The target was shikimate kinase from Eubacteriales.

Target sequence: MKQKPKNIILCGFMGSGKTTVGRRLAQKAHMEFIDMDDYIEQREGRTITDIFAQDGEETFRRMETDAARELAGRRGLVIAAGGGTLLRAQNVKIFRKSGVTVLLDTPIGFIQERLKNDTARPLLQKPNRKKVVADLYRKRLPAYCAAADVIVDGSGGADRVAGRVLEQVKRLG

Starting binder: GRPRLIEEPGYRVLKVSPAITVVVADGTGYIFREHELKQVINLRDPRNAREFEALVERLVREAEAQ

Every structure and effect described here was predicted by computation, and none was confirmed by experiment.

## Round 1: positions 34 and 35

Mutating the binder's glutamate 34 to aspartate and histidine 35 to glutamine was expected to help, and this design became the incumbent. Both residues lay in a loop. Gln35 kept histidine's packing against target Ala89, Val92 and Lys93 and its hydrogen bond to the Ala146 backbone, but lost Arg96. Where Glu34 had only grazed the target, Asp34 made a backbone hydrogen bond to Lys93. That bond may have steadied the loop, although neither mutation was tested alone.

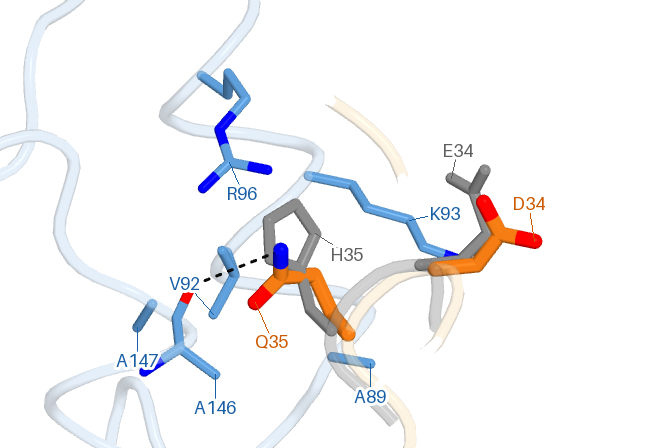
Histidine 35 to glutamine and glutamate 34 to aspartate near target Lys93 and Ala146, with old side chains gray, new ones orange and target residues blue. The close-ups each come from a single predicted structure, whose polar contacts are dashed; the text follows the consensus of the predictions, so the two can differ.

## Round 2: position 18

Proline 18 to aspartate was predicted to be harmless but no improvement, so the incumbent stayed. Either loop residue only brushed target Arg96, probably too lightly for a negative charge to matter.

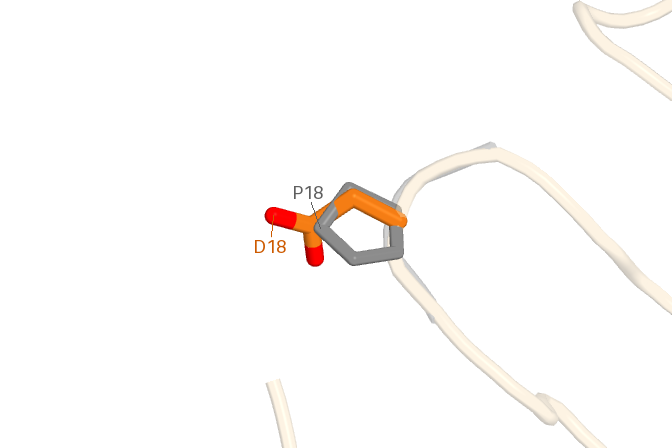
Proline 18 to aspartate, with no target residue near enough to draw.

## Round 3: positions 8, 11, 15 and 35

Glutamate 8 to aspartate, tyrosine 11 to tryptophan, lysine 15 to arginine and glutamine 35 to valine were together expected to hurt badly, and were dropped. Trp11 lost tyrosine's hydrogen bond to target Asp105 and shifted toward Arg138 and Pro142. Neither Arg15 nor Val35 kept a bond to the target's Ala146 backbone, and binder Arg4, Ile6 and Asp34 also lost contacts. The damage was too widespread to assign to one mutation.

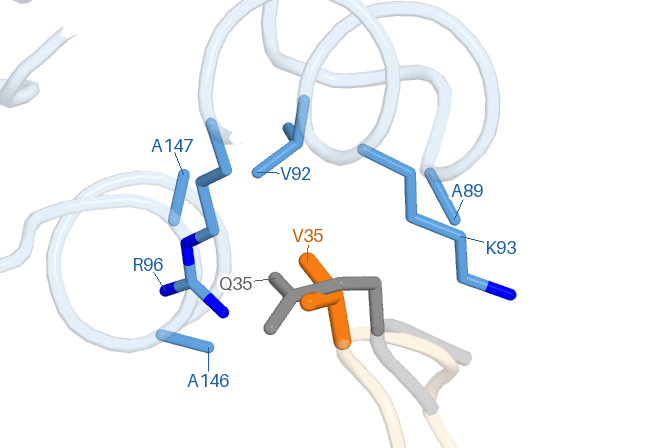
Glutamine 35 to valine near target Ala89, Val92 and Ala147.

## Round 4: positions 8, 9, 11 and 35

The combination of glutamate 8 to arginine, proline 9 to aspartate, tyrosine 11 to phenylalanine and glutamine 35 to glycine was predicted to be very harmful and was discarded. Arg8 gained a salt bridge to target Asp105, Phe11 stayed packed without its hydrogen bond, and Asp9 made no lasting contact. Gly35, lacking a side chain, gave up nearly all of glutamine's contacts, making it the likeliest cause.

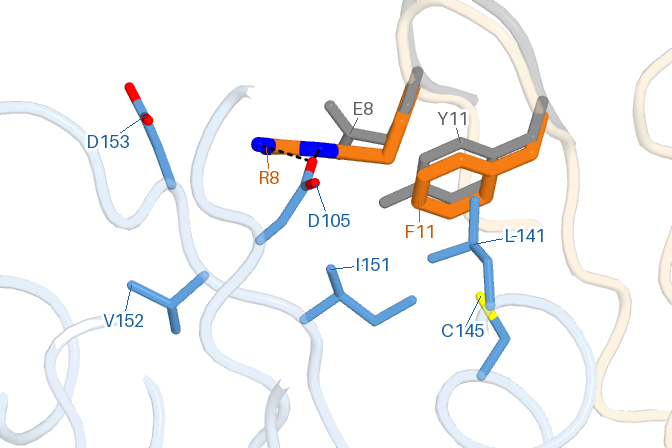
Tyrosine 11 to phenylalanine and glutamate 8 to arginine near target Asp105 and Ile151.

## Round 5: positions 4, 6, 8 and 32

Arginine 4 to lysine, isoleucine 6 to valine, glutamate 8 to glutamine and phenylalanine 32 to tyrosine were jointly expected to hurt, leaving the incumbent in place. Val6 still met target Ile151, Gln8 grazed target Asp105, and Tyr32 added a hydrogen bond to the target's Ala143 backbone. However, the shorter Lys4 lost arginine's bond to the target's Asp149 backbone, and binder Glu36 left target Ala89. These losses may have outweighed the gain.

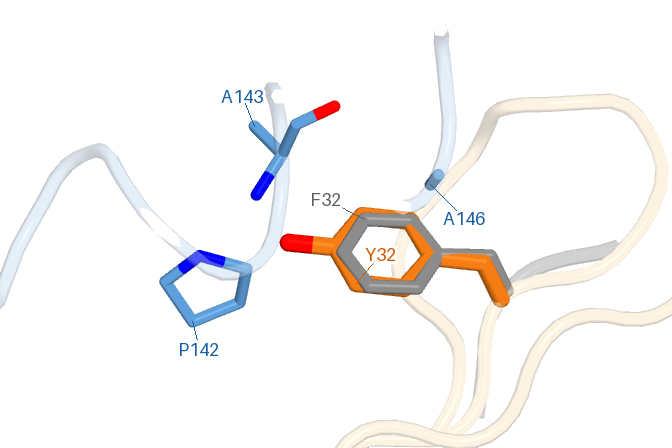
Phenylalanine 32 to tyrosine beside target Pro142, Ala143 and Ala146.

## Round 6: position 6

On its own, isoleucine 6 to tryptophan was predicted to be harmful and was not kept. Isoleucine had rested on target Ile151, whereas tryptophan found no stable partner. Binder Arg4 also lost its bond to target Asp149, suggesting that the bulky ring displaced the first strand in this design.

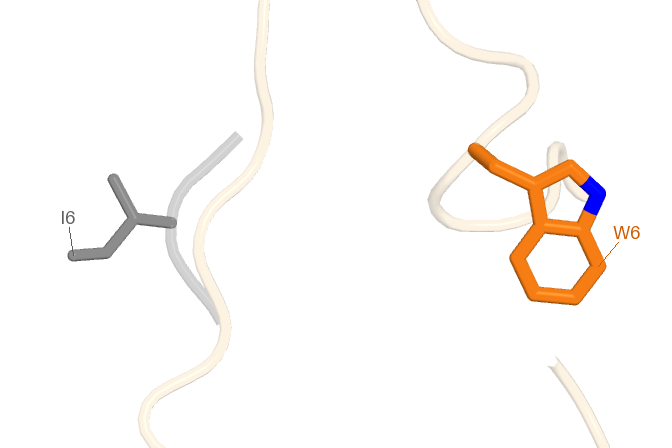
Isoleucine 6 to tryptophan, with the old binder laid onto the new pose and no target residue in drawing range.

## Round 7: positions 6, 13, 35 and 36

This round combined isoleucine 6 to tryptophan, valine 13 to aspartate, glutamine 35 to methionine and glutamate 36 to methionine. The set was expected to hurt severely and was rejected. The binder could not be placed reliably, so its new contacts were unknown. Val13 had lain against target Cys145, and burying a charge there was one plausible cost.

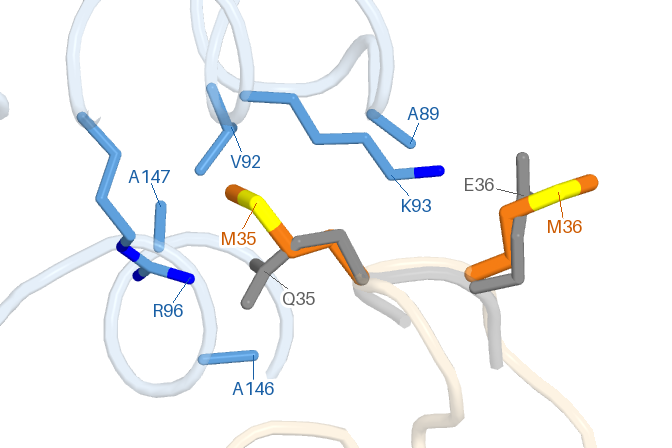
Glutamine 35 and glutamate 36 to methionine, overlaid on the earlier pose near target Ala89 and Lys93.

## Round 8: positions 11, 35, 42 and 62

Together, tyrosine 11 to arginine, glutamine 35 to histidine, asparagine 42 to aspartate and glutamate 62 to arginine were predicted to be harmful, so the incumbent stood. Arg11 formed a salt bridge with target Asp105 but no longer covered Cys145. His35 added a hydrogen bond to target Arg96, while binder Asp34 lost its bond to target Lys93. Positions 42 and 62 lay outside the interface. These mixed changes pointed to no single cause.

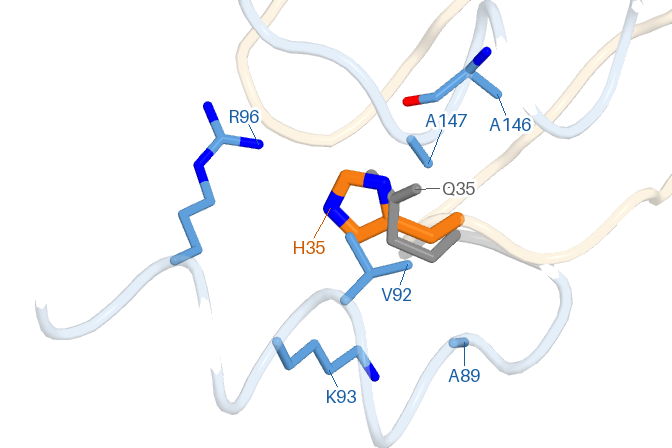
Glutamine 35 to histidine near target Lys93, Arg96 and Ala146.

## Round 9: positions 2, 35, 42 and 48

Arginine 2 to lysine, glutamine 35 to tyrosine, asparagine 42 to aspartate and asparagine 48 to leucine were predicted to be helpful as a group, and all entered the incumbent. Only position 35 touched the target. Its new ring spread over the target's helical Ala89, Val92, Lys93 and Arg96, and it hydrogen bonded to Arg96, although the loop's bonds to Ala146 and Lys93 disappeared. Lysine and arginine have long hydrocarbon stems that suit aromatic packing, so Tyr35 was the probable, though not isolated, source of the gain.

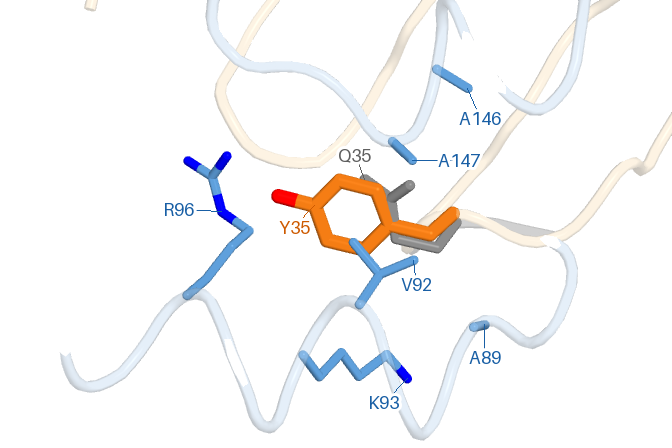
Glutamine 35 to tyrosine near target Ala89, Val92, Lys93 and Arg96.

## Round 10: positions 11 and 13

Pairing tyrosine 11 to glutamine with valine 13 to aspartate was expected to hurt greatly, and neither was kept. No trustworthy arrangement of the complex emerged. These second-strand residues had covered target Leu141 and Cys145, a nonpolar patch that would presumably offer polar replacements little in exchange for their lost water.

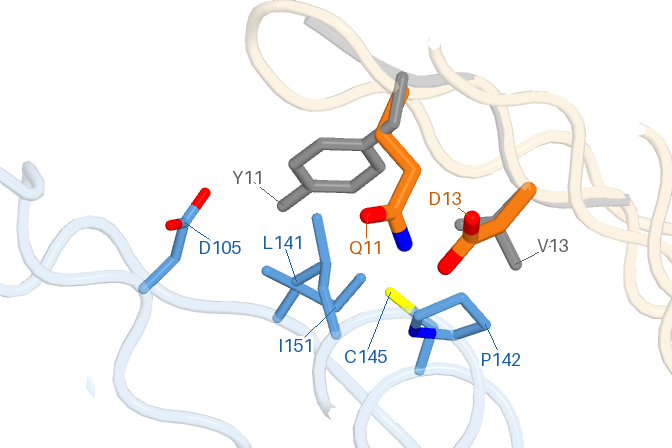
Tyrosine 11 to glutamine and valine 13 to aspartate, overlaid on the earlier pose near target Leu141 and Cys145.

## Round 11: position 21

Threonine 21 to methionine was predicted to be very harmful and was set aside. Thr21, in the third strand, had sat against target Ala146. The variant's placement was uncertain, but a reasonable inference was that the longer side chain had no room against the target helix.

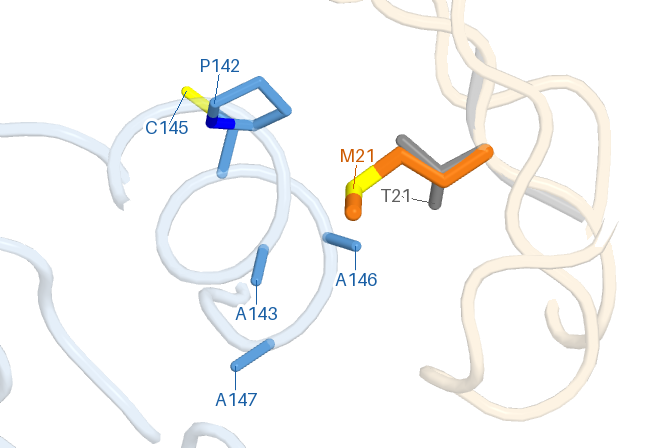
Threonine 21 to methionine, overlaid on the earlier pose near target Cys145 and Ala146.

## Round 12: positions 6 and 11

Isoleucine 6 to tryptophan with tyrosine 11 to arginine was expected to make little difference, and the incumbent remained. This time Trp6 lay against target Val150 and Ile151 and hydrogen bonded to the latter's backbone. Arg11 traded tyrosine's packing for a salt bridge to target Asp105. Compared with round 6, this suggested that tryptophan's fit depended on the surrounding sequence.

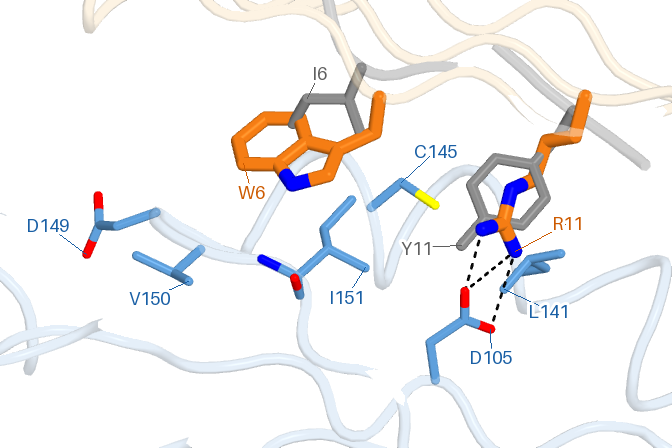
Tyrosine 11 to arginine and isoleucine 6 to tryptophan near target Asp105, Val150 and Ile151.

## Round 13: position 15

Changing lysine 15 to arginine was expected to hurt, so lysine stayed. From the second strand, both hydrogen bonded to the backbone of target Cys145, Ala146 and Ala148, and the contacts therefore did not explain the result. Lysine's compact charged tip may better fit the exposed carbonyls at the end of a helix.

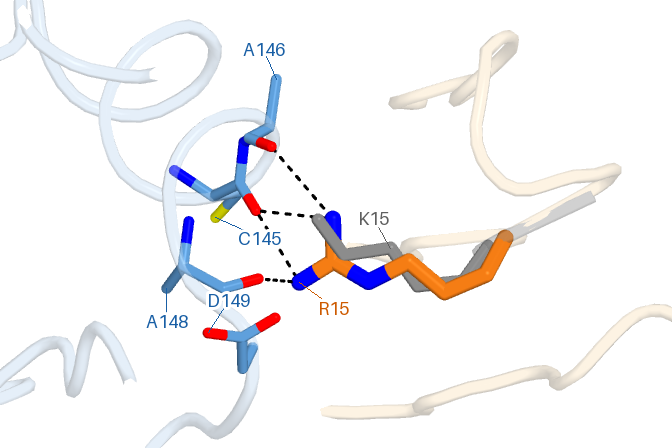
Lysine 15 to arginine beside target Cys145, Ala146 and Ala148.

## Round 14: positions 11, 34, 35 and 42

A variant carrying tyrosine 11 to proline, aspartate 34 to glutamate, tyrosine 35 to histidine and aspartate 42 to asparagine was predicted to be very harmful and went no further. Pro11 lost the hydrogen bond to target Asp105, and His35 lost contact with target Arg96, while little changed at 34 and 42. Proline lacks the backbone hydrogen used in strand pairing, and a distorted sheet could explain why binder Arg4 and Ile6 also came away.

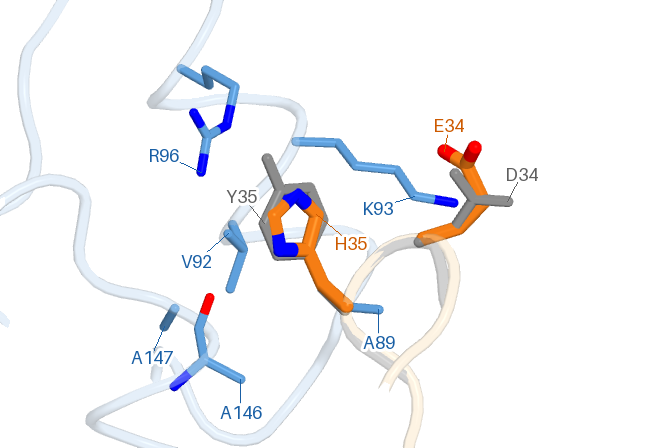
Tyrosine 35 to histidine and aspartate 34 to glutamate near target Ala89, Lys93 and Arg96.

## Round 15: position 8

Glutamate 8 to arginine was expected to help and joined the incumbent. Glutamate had held a negative charge near the target's negative Asp105. Arginine replaced that likely repulsion with a salt bridge and reached from the first strand to target Ile151 and Asp153. The same mutation had appeared in round 4, where its companions apparently masked its value.

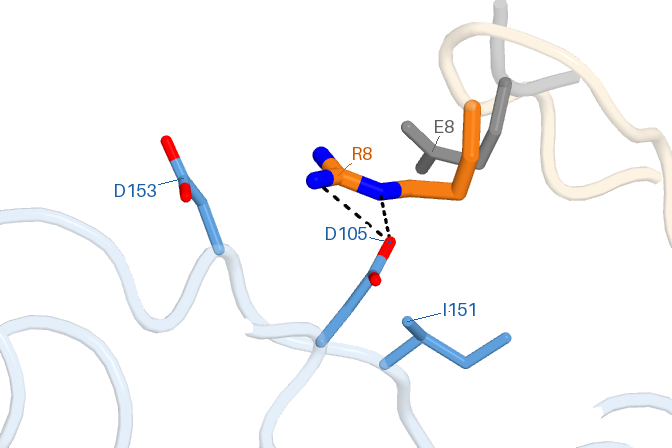
Glutamate 8 to arginine beside target Asp105, Ile151 and Asp153.

## Round 16: position 35

Tyrosine 35 to tryptophan was predicted to be harmless, without displacing the incumbent. Tryptophan covered the same target residues but made no hydrogen bond to Arg96, suggesting that ring packing mattered more than that bond.

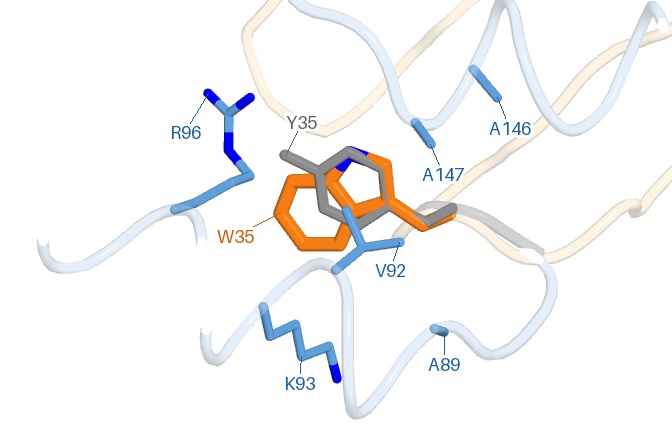
Tyrosine 35 to tryptophan near target Val92, Lys93 and Arg96.

## Round 17: positions 13 and 23

Valine 13 to tyrosine and valine 23 to leucine were together expected to hurt, and both valines stayed. Tyr13 kept target Ile151 but lost Cys145, which binder Leu23 now reached alongside target Pro142. Binder Ile6 and Arg8 left target Ile151, and binder Tyr35 stopped packing against target Arg96. The added bulk may have propped the surfaces apart, despite new salt bridges from binder Asp26 and Asp34.

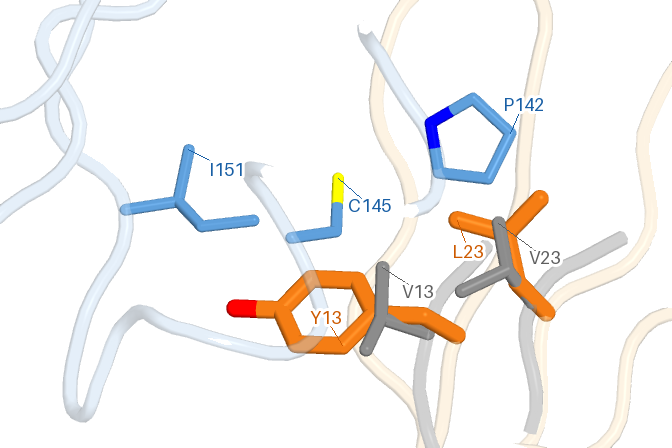
Valine 23 to leucine and valine 13 to tyrosine near target Pro142, Cys145 and Ile151.

## Round 18: positions 11 and 35

Tyrosine 11 to phenylalanine plus tyrosine 35 to phenylalanine was predicted to be neutral and was not adopted. Both rings stayed packed while losing their hydrogen bonds to target Asp105 and Arg96. The hydroxyls thus seemed dispensable, although a new salt bridge from binder Asp26 to target Arg138 may have compensated.

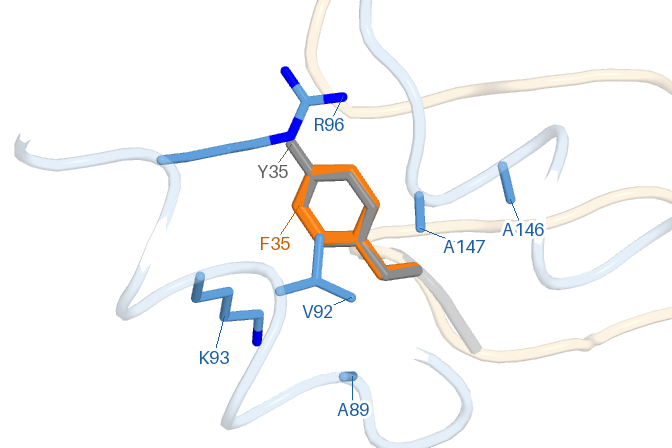
Tyrosine 35 to phenylalanine near target Val92, Lys93 and Arg96.

## Round 19: positions 32 and 35

Phenylalanine 32 to tyrosine with tyrosine 35 to tryptophan was expected neither to help nor to hurt, so the incumbent held. Tyr32, in the fourth strand, still covered target Pro142, Ala143 and Ala146 and added a bond to the Ala143 backbone. Trp35 behaved as in round 16, so the extra bond apparently added little.

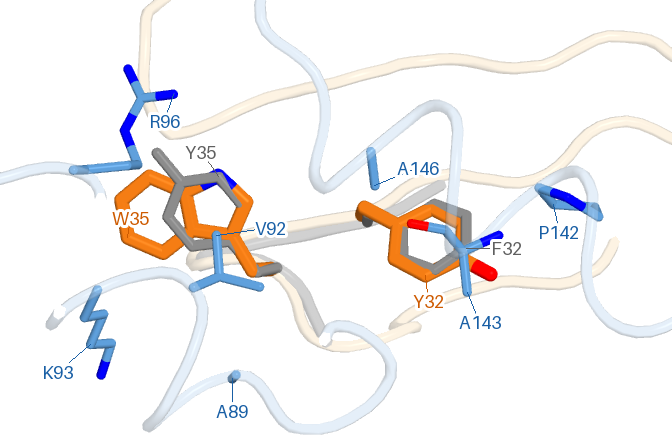
Tyrosine 35 to tryptophan and phenylalanine 32 to tyrosine near target Arg96, Pro142 and Ala143.

## What the predictions favored

The best design came from round 15: GKPRLIERPGYRVLKVSPAITVVVADGTGYIFRDYELKQVIDLRDPRLAREFEALVERLVREAEAQ

It carried Lys2, Arg8, Asp34, Tyr35, Asp42 and Leu48, and its confidently modelled interface was predicted to be far better than the starting one.

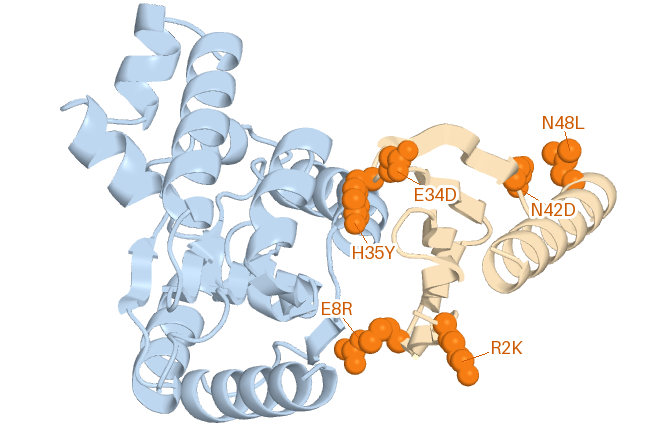
The final complex, with the target pale blue, the binder pale orange and side chains that differ from the start as orange spheres.

The predictions favored a binder sheet fitted closely against the target's Leu141 to Ala146 helix and nearby Ile151. On the binder, compact Val13, Thr21 and Val23 carried this contact together with Ile6 and aromatic rings at 11, 30 and 32. Another ring at 35, whether tyrosine, phenylalanine or tryptophan, suited the target surface from Ala89 to Arg96. Positive side chains completed the interface: arginine at 8 opposite target Asp105, lysine at 15 at the target helix's end, and arginine at 4 by the target's Asp149 backbone.

The predictions disfavored methionine at binder position 21, arginine at 15 and glutamate at 8, and tolerated tryptophan at 6 in only one setting. Less certainly, because these mutations came in groups, they argued against aspartate at 13, added bulk at 13 and 23, proline or glutamine at 11, and small residues at 35.